The site on the DUF493 domain-containing protein from Sulfurimonas sp. posed a mixed chemical problem. It combined a strand offering backbone hydrogen bonds with a helical face on which charged side chains lay among nonpolar ones. The binder was a 126-residue nanobody.

Target sequence: MDAQVKSEEKYAKLSIAYEGKKESELVCSTVDKIIAKYDIQPLTYTCNISDTKNVMVIEYQDDADRVVGDIFEEIIKTLDIPICD

Starting nanobody: EVQLQASGGGLVQAGGSLRLSCAASGRTSSNANTAWFRQAPGKEREFVTAINLRGGTTSYTDSVKGRFTISRDNAKNTVYLEMNSLKPEDTAVYYCATTNPYYVNIQRDDVFYKYWGQGTQVTVSS

Predicted complex (target, then binder):
């Protein structure tokens, strides 16, 4: 399970790569629970890279809001995704 | 919170037709994906069809293409499944379900569906 954050002037996005049914369930439930805590709402979509490999993209339109950074950090920490130094 | 009511099931002869309804109440959204899943006795629940209410995009599992049609009535917050040319293999409990509205493309995996209706039985006799 892997993640990438991109932030620009008008939007920020978190991409989460995951594989298999078990990771799909964990990612979906974690993202839904955390998004529900906040008033701002993202656009979320999934892409199938292969039969078992997927990417979920979570996109907010206003990346200047510090809440978006908090949302992404909470998702990454809850999924226990390693931080690349 | 969304509440879903599935109805319209029944007993029908092979080759017959049925129309299922999925009525939504509570905090509904025009952006939600609404899907029908079915589960036959002793089998896992399987995806049948879905409609993305934002753009009207539809998806069908191969075994129902050309026979089933999903549609919506936004004024009534209701999604319909018209089933034609029914086969005994279509016998199952049919469930309607919706995703959270922030999912902008159709989801075939049931893990994405947060709100589920009670099933309605469809029985197709030979």
């Amino acid at each position: 399970m892997d993640a990438q954050v991109k932030s620009e002037e008008k939007y920020a996005k978190l991409s989460i790569a995951y594989e298999g049914k078990k990771e799909s369930e964990l990612v979906c439930s974690t993202v839904d629970k955390i998004i529900a805590k906040y008033d701002i709402q993202p656009l979320t979509y999934t892409c199938n890279i292969s039969d078992t490999k997927n990417v979920m993209v979570i996109e907010y339109q206003d990346d200047a809001d510090r809440v978006v950074g908090d949302i992404f950090e909470e998702i990454i920490k809850t999924l226990d995704i390693p931080i690349c130094d | 919170e969304v509440q879903l009511q599935a109805s319209g099931g029944g007993l029908v002869q092979a080759g017959g037709s049925l129309r299922l309804s999925c009525a939504a109440s509570g905090r509904t959204s025009s952006n939600a994906n609404t899907a029908w899943f079915r589960q036959a006795p002793g089998k896992e629940r399987e995806f049948v069809t879905a409609i993305n209410l934002r753009g009207g995009t539809t998806s069908y599992t191969d075994s129902v293409k050309g026979r089933f049609t999903i549609s919506r009535d936004n004024a009534k917050n209701t999604v319909y499944l018209e089933m034609n040319s029914l086969k005994p293999e279509d016998t199952a409990v049919y469930y309607c379900a919706t995703t959270n509205p922030y999912y902008v493309n159709i989801q075939r995996d049931d893990v994405f569906y947060k709100y589920w209706g009670q099933g309605t039985q469809v029985t197709v006799s030979s």

All structures, and the effects judged from them, were computed rather than measured. Numbering ran sequentially along each chain, not by an antibody scheme. In the starting model, binder CDR3 residues 102 to 107 followed the target strand, while residues 109 to 112 faced the helix.

## Round 1: positions 102 and 105

Given Y to F at position 102 and N to I at position 105, the nanobody was predicted to bind far worse. Y102 had hydrogen-bonded to target D32, and N105 to the backbone of target T46. Both replacements removed polar groups, a plausible cost, but the variant could not be placed reliably and neither was tested alone.

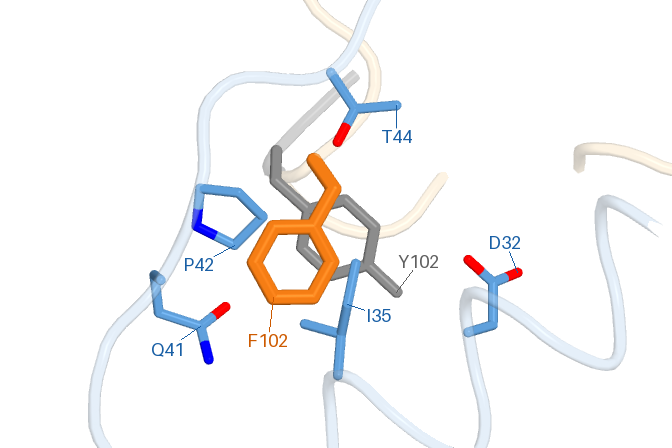
Y to F at position 102, overlaid on the earlier pose near target D32, I35 and P42, with the old side chain gray, the new one orange and target residues blue. Only one of the repeated predictions is pictured each time, with dashes for its possible hydrogen bonds; the text goes by what most predictions agree on, which may be fewer bonds.

## Round 2: positions 54 and 109

With R to W at position 54 and D to Y at position 109, the modelled grip loosened. R54, in CDR2, had only grazed target L43, whereas D109 had formed a salt bridge with target K21. Neutral tyrosine could not preserve that charge pairing, but with no dependable pose the cause remained uncertain.

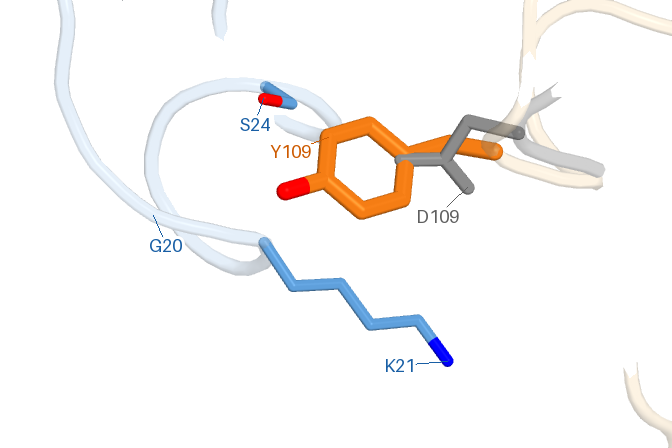
D to Y at position 109, beside target G20, K21 and S24.

## Round 3: position 103

The form carrying Y to W at position 103 performed far worse in prediction than the best design so far. Y103 had hydrogen-bonded to target D32 and rested against D32, T44 and M56. No clear binding mode emerged, suggesting that the larger indole, which lacks a hydroxyl, could not fill both roles.

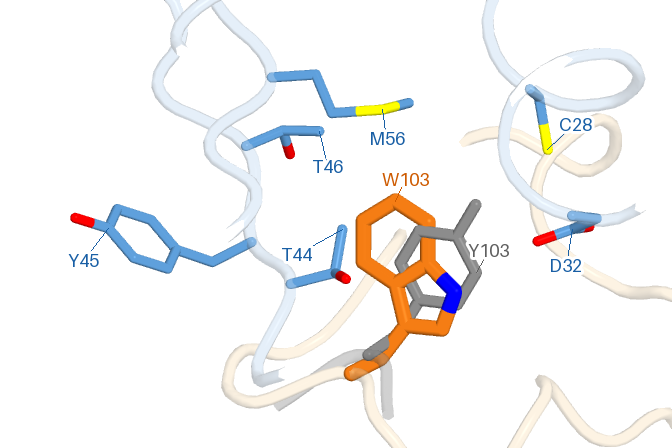
Y to W at position 103, among target D32, T44 and M56.

## Round 4: positions 111 and 112

For predicted binding, V to F at position 111 with F to Y at position 112 made little difference. F111 kept contact with target S24 and E25 and exchanged K21 for C28. Y112 gained a hydrogen bond to target Y18 but left M56. Binder Y103 also lost target M56, and binder D109 and D110 lost their salt bridges to target K21. Gains and losses may have cancelled, and the starting design was retained.

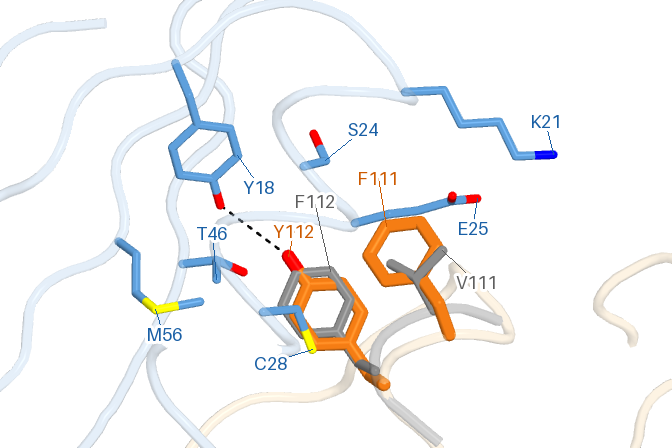
V to F at position 111 and F to Y at position 112, with target Y18, S24, E25 and C28.

## Round 5: positions 104 and 112

A binder given V to I at position 104 and F to W at position 112 was expected to bind worse. V104 had lain against target L43 and Y45, and F112 against target C28, T46 and M56. Both replacements added bulk and may have crowded these contacts, although no reliable pose was available to confirm it.

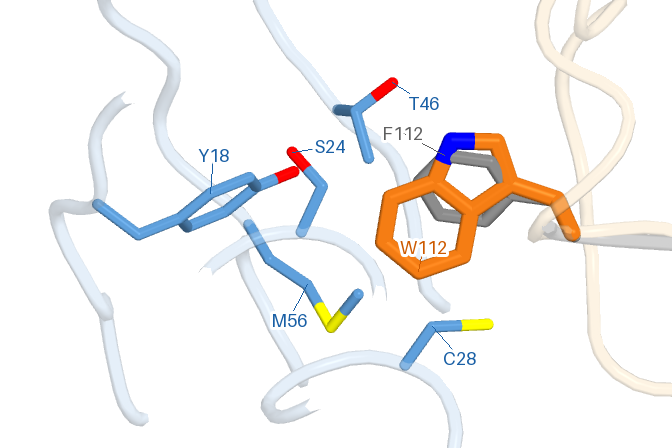
F to W at position 112, overlaid on the earlier pose near target C28, T46 and M56.

## Round 6: position 54

With R to W at position 54 alone, the predicted grip loosened sharply, and the binder had no well-defined placement. The marginal contact of R54 with target L43 did not explain so large an effect. The result did show that the decline in round 2 need not have come from position 109.

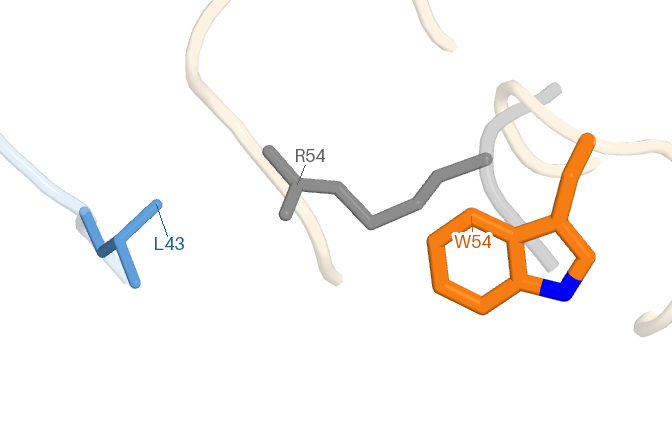
R to W at position 54, overlaid on the earlier pose beside target L43.

## Round 7: positions 105 and 111

The form with N to T at position 105 and V to W at position 111 was predicted to outperform the best design so far, and both replacements were carried forward. T105 preserved the contacts with target Y45 and the T46 backbone and added a further hydrogen bond to T46. W111 covered target K21, S24 and E25, as valine had, but also reached C28 and hydrogen-bonded to S24.

Threonine's hydroxyl and tryptophan's broad ring with its NH donor both combine packing with polar bonding. Together they apparently outweighed the loss of both salt bridges to target K21 and of the contact between binder Y103 and target M56.

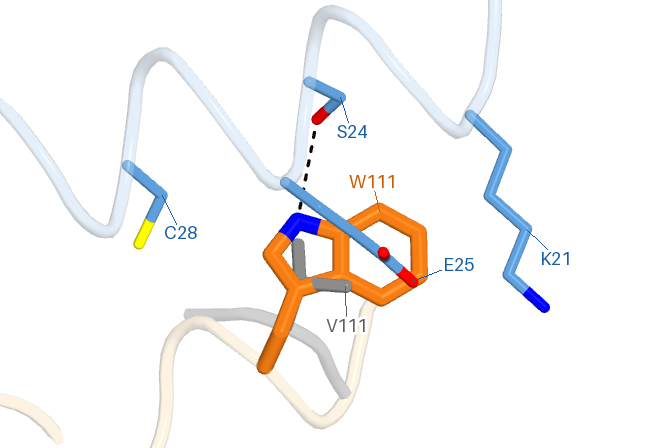
V to W at position 111, against target K21, S24, E25 and C28.

## Round 8: positions 102 and 112

For computed binding, Y to R at position 102 with F to Y at position 112 was very harmful, leaving no trustworthy pose. Arginine could in principle pair with target D32, but may have been a poor substitute for a ring lying against target I35 and P42. Y112 added a hydroxyl where phenylalanine had met target C28 and M56. It had been tolerated in round 4, though beside a different residue 111.

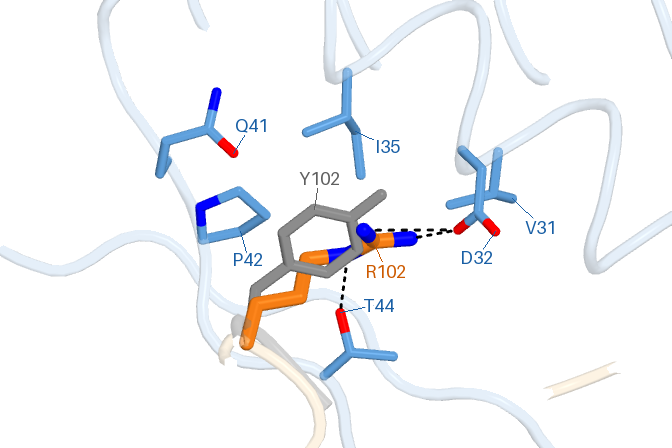
Y to R at position 102, near target D32, I35 and P42.

## Round 9: positions 54 and 102

Given R to S at position 54 and Y to W at position 102, the nanobody was predicted to bind far worse. Tryptophan lacked the hydroxyl that Y102 had offered target D32 and may have been too large beside target I35 and P42. The pose was unresolved, however, and removing R54 from near target L43 could also have contributed.

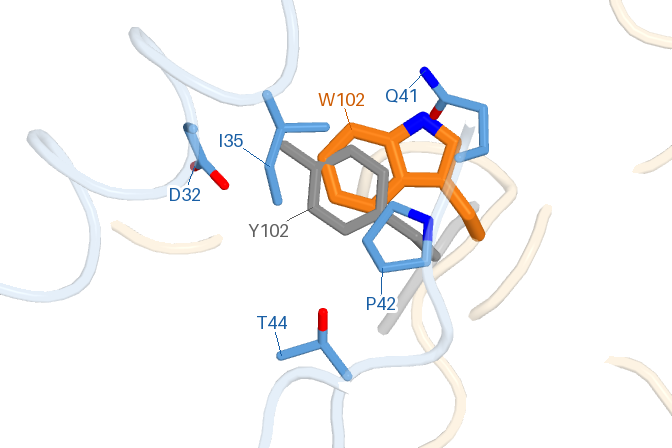
Y to W at position 102, overlaid on the earlier pose near target D32, I35 and P42.

## Round 10: position 106

With I to V at position 106, the modelled grip neither tightened nor loosened appreciably. Both side chains only brushed target T46, so the deleted carbon probably did little at the interface. Binder F112 gained contact with target T46, but the replacement was not kept.

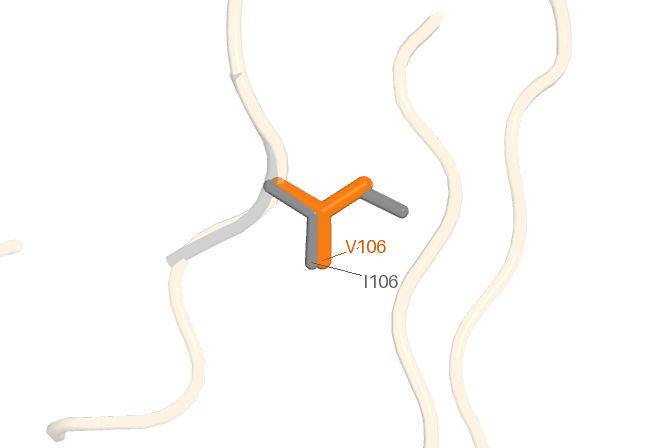
I to V at position 106, with no target residue close enough to be drawn.

## Round 11: position 112

The form with F to L at position 112 fared far worse in prediction than the best design so far. F112 had nestled against target C28 and M56, whose sulfur-containing side chains are good partners for aromatic rings. The variant could not be positioned with confidence, suggesting that hydrophobicity alone was insufficient here.

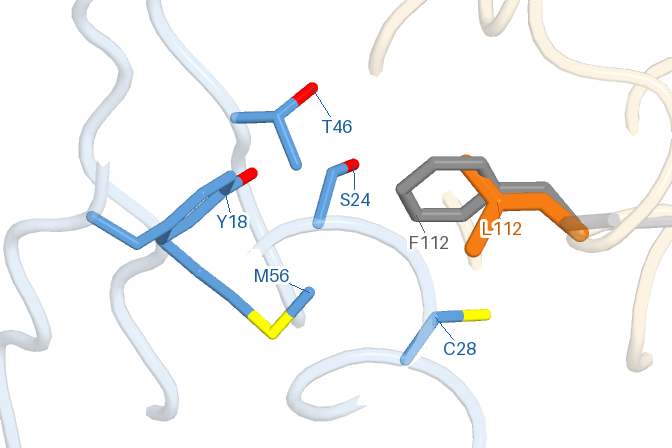
F to L at position 112, overlaid on the earlier pose near target C28 and M56.

## Round 12: position 32

For predicted binding, A to G at position 32 of the binder was beneficial, and it was carried forward. This CDR1 residue had no persistent target contact before or after, although binder D109 regained its salt bridge with target K21. Glycine may have let the loops settle differently, but direct contacts did not explain the gain.

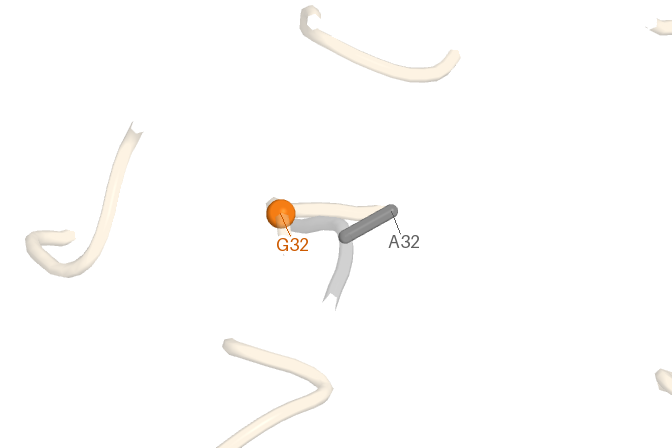
A to G at position 32 of the binder, with no target residue near enough to be shown.

## Round 13: positions 102 and 110

A binder given Y to H at position 102 and D to I at position 110 was expected to bind better, and it became the best design so far. H102 kept the hydrogen bond to target D32, the packing against I35 and P42 and the backbone pairing with T44, while adding packing and another hydrogen bond to T44. Binder N100 gained a hydrogen bond to target D32, and the salt bridge from binder D109 disappeared again.

The compact imidazole, with its two nitrogens, seemed suited to bridging target D32 and T44. Position 110 made no lasting contact in either form, but its share of the gain was not isolated.

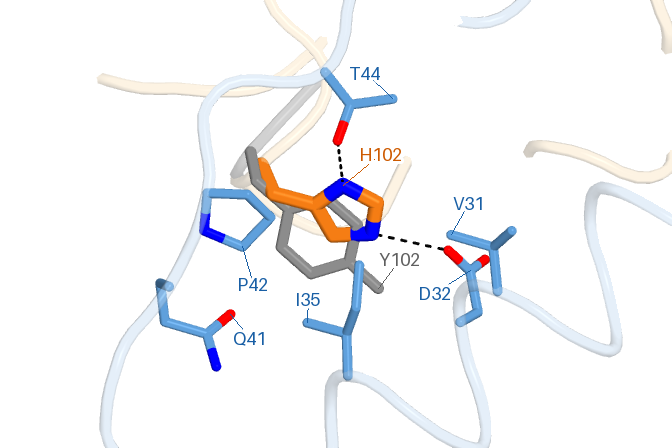
Y to H at position 102, among target D32, I35, P42 and T44.

## Round 14: positions 107 and 111

With Q to G at position 107 and W to V at position 111, the computed grip loosened greatly. Glycine removed the side chain that had touched and hydrogen-bonded to target T46, and valine removed the indole that had spanned the helix and bonded to target S24. Either loss might have accounted for the absence of a credible pose.

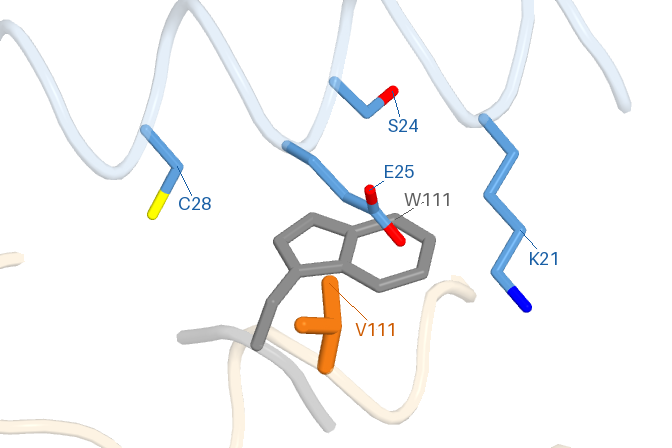
W to V at position 111, beside target K21, S24, E25 and C28.

## Round 15: positions 103 and 104

The form with Y to S at position 103 and V to S at position 104 was predicted to perform far worse than the best design so far, and its placement was uncertain. Serine was probably too short to reach target D32 as Y103 had, and too small and polar to replace V104 against target L43 and Y45.

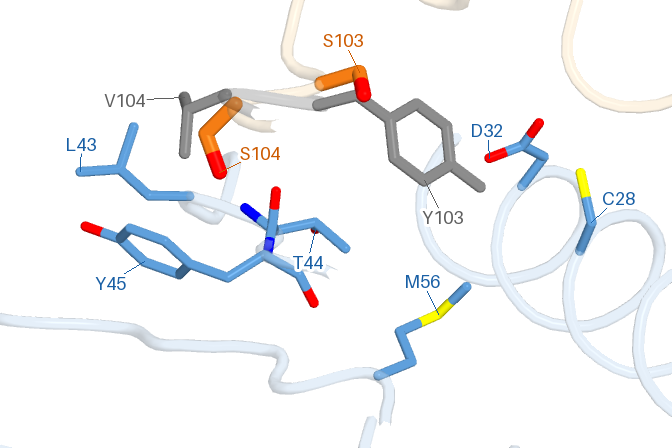
Y to S at position 103 and V to S at position 104, overlaid on the earlier pose near target D32, L43, T44 and Y45.

## Round 16: position 100

For modelled binding, N to I at position 100 was severely harmful. N100 had hydrogen-bonded to target D32 since round 13. No reliable complex was obtained, plausibly because isoleucine placed a nonpolar branch beside a carboxylate that had been served by an amide donor.

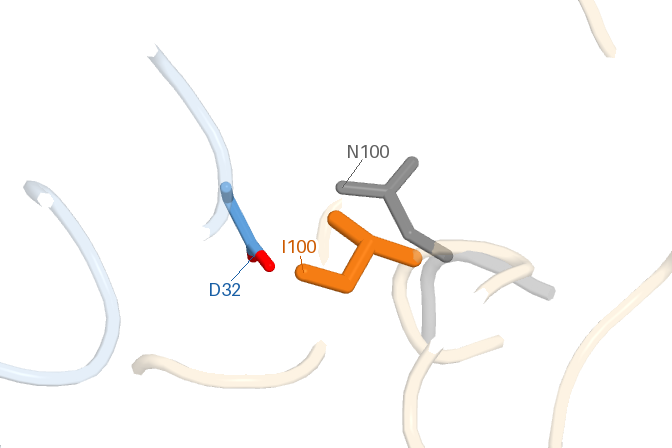
N to I at position 100, overlaid on the earlier pose beside target D32.

## Round 17: positions 103 and 111

Given Y to T at position 103 and W to H at position 111, the nanobody was predicted to bind far worse, with no settled pose. Both new residues could form hydrogen bonds, but threonine lacked tyrosine's reach toward target D32, and histidine offered less surface to target K21, S24, E25 and C28. Size may therefore have mattered at either position.

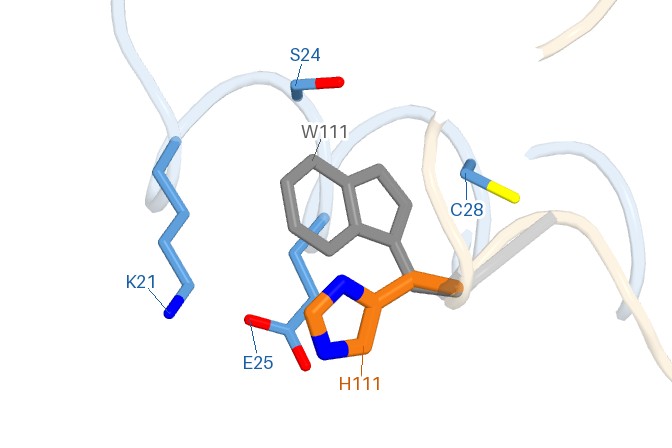
W to H at position 111, overlaid on the earlier pose near target K21, S24, E25 and C28.

## Round 18: position 112

With F to I at position 112, the predicted grip loosened markedly. I112 still met target C28 but no longer reached M56, which binder Y103 contacted instead. Binder W111 lost its hydrogen bond to target S24, and binder R54 its packing against target L43. Together with round 11, this suggested that the phenyl ring both filled the space and supported neighbouring contacts.

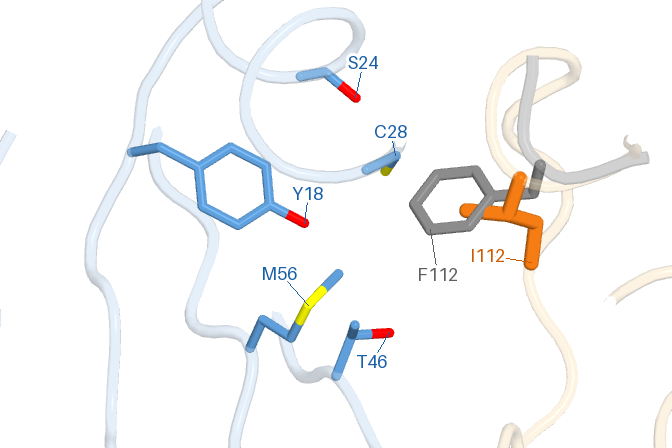
F to I at position 112, with target S24, C28, T46 and M56.

## Round 19: position 104

The form with V to M at position 104 performed far worse in prediction than the best design so far. V104 had sat against target L43 and Y45 while its backbone paired with T44. Beta-branched valine favors strand geometry, which longer, more flexible methionine may have supported less well, although the variant's pose was too uncertain to tell.

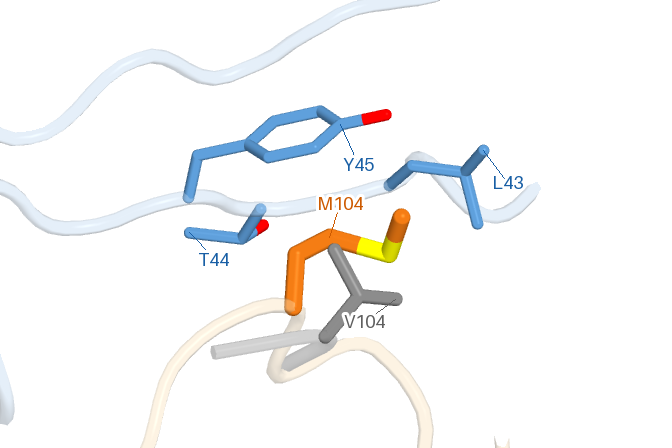
V to M at position 104, overlaid on the earlier pose near target L43, T44 and Y45.

## The resulting design

The best design overall came from round 13 and was predicted to bind far better than the start, with a confidently modelled interface. It carried A to G at position 32, Y to H at position 102, N to T at position 105, D to I at position 110 and V to W at position 111.

Final nanobody: EVQLQASGGGLVQAGGSLRLSCAASGRTSSNGNTAWFRQAPGKEREFVTAINLRGGTTSYTDSVKGRFTISRDNAKNTVYLEMNSLKPEDTAVYYCATTNPHYVTIQRDIWFYKYWGQGTQVTVSS

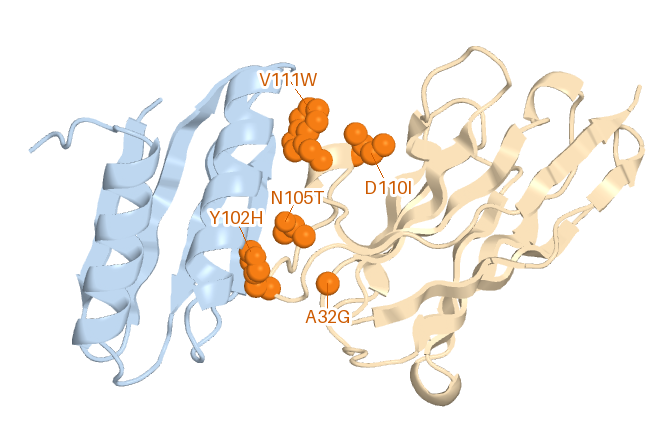
The whole final complex, with the target pale blue, the binder pale orange and side chains that differ from the start as orange spheres.

## What the predictions favored

The predictions favored a CDR3 that paired with the target strand and surrounded target D32 with polar partners. Binder H102 and V104 made backbone hydrogen bonds to target T44, with compact valine covering L43 and Y45, while binder T105 and Q107 bonded to target T46. Target D32 received hydrogen bonds from binder N100, H102 and Y103 and a salt bridge from binder K114. Along the helix, aromatic side chains were favored: W111 across target K21 to C28, and F112 against target C28 and M56. Glycine was preferred to alanine at binder position 32, and salt bridges to target K21 were dispensable.

Single replacements argued against leucine or isoleucine at binder position 112, isoleucine at 100, methionine at 104 and tryptophan at 54 or 103. Paired replacements gave less direct grounds for avoiding phenylalanine, arginine or tryptophan at 102, and for not shrinking Y103, V104, Q107 or W111.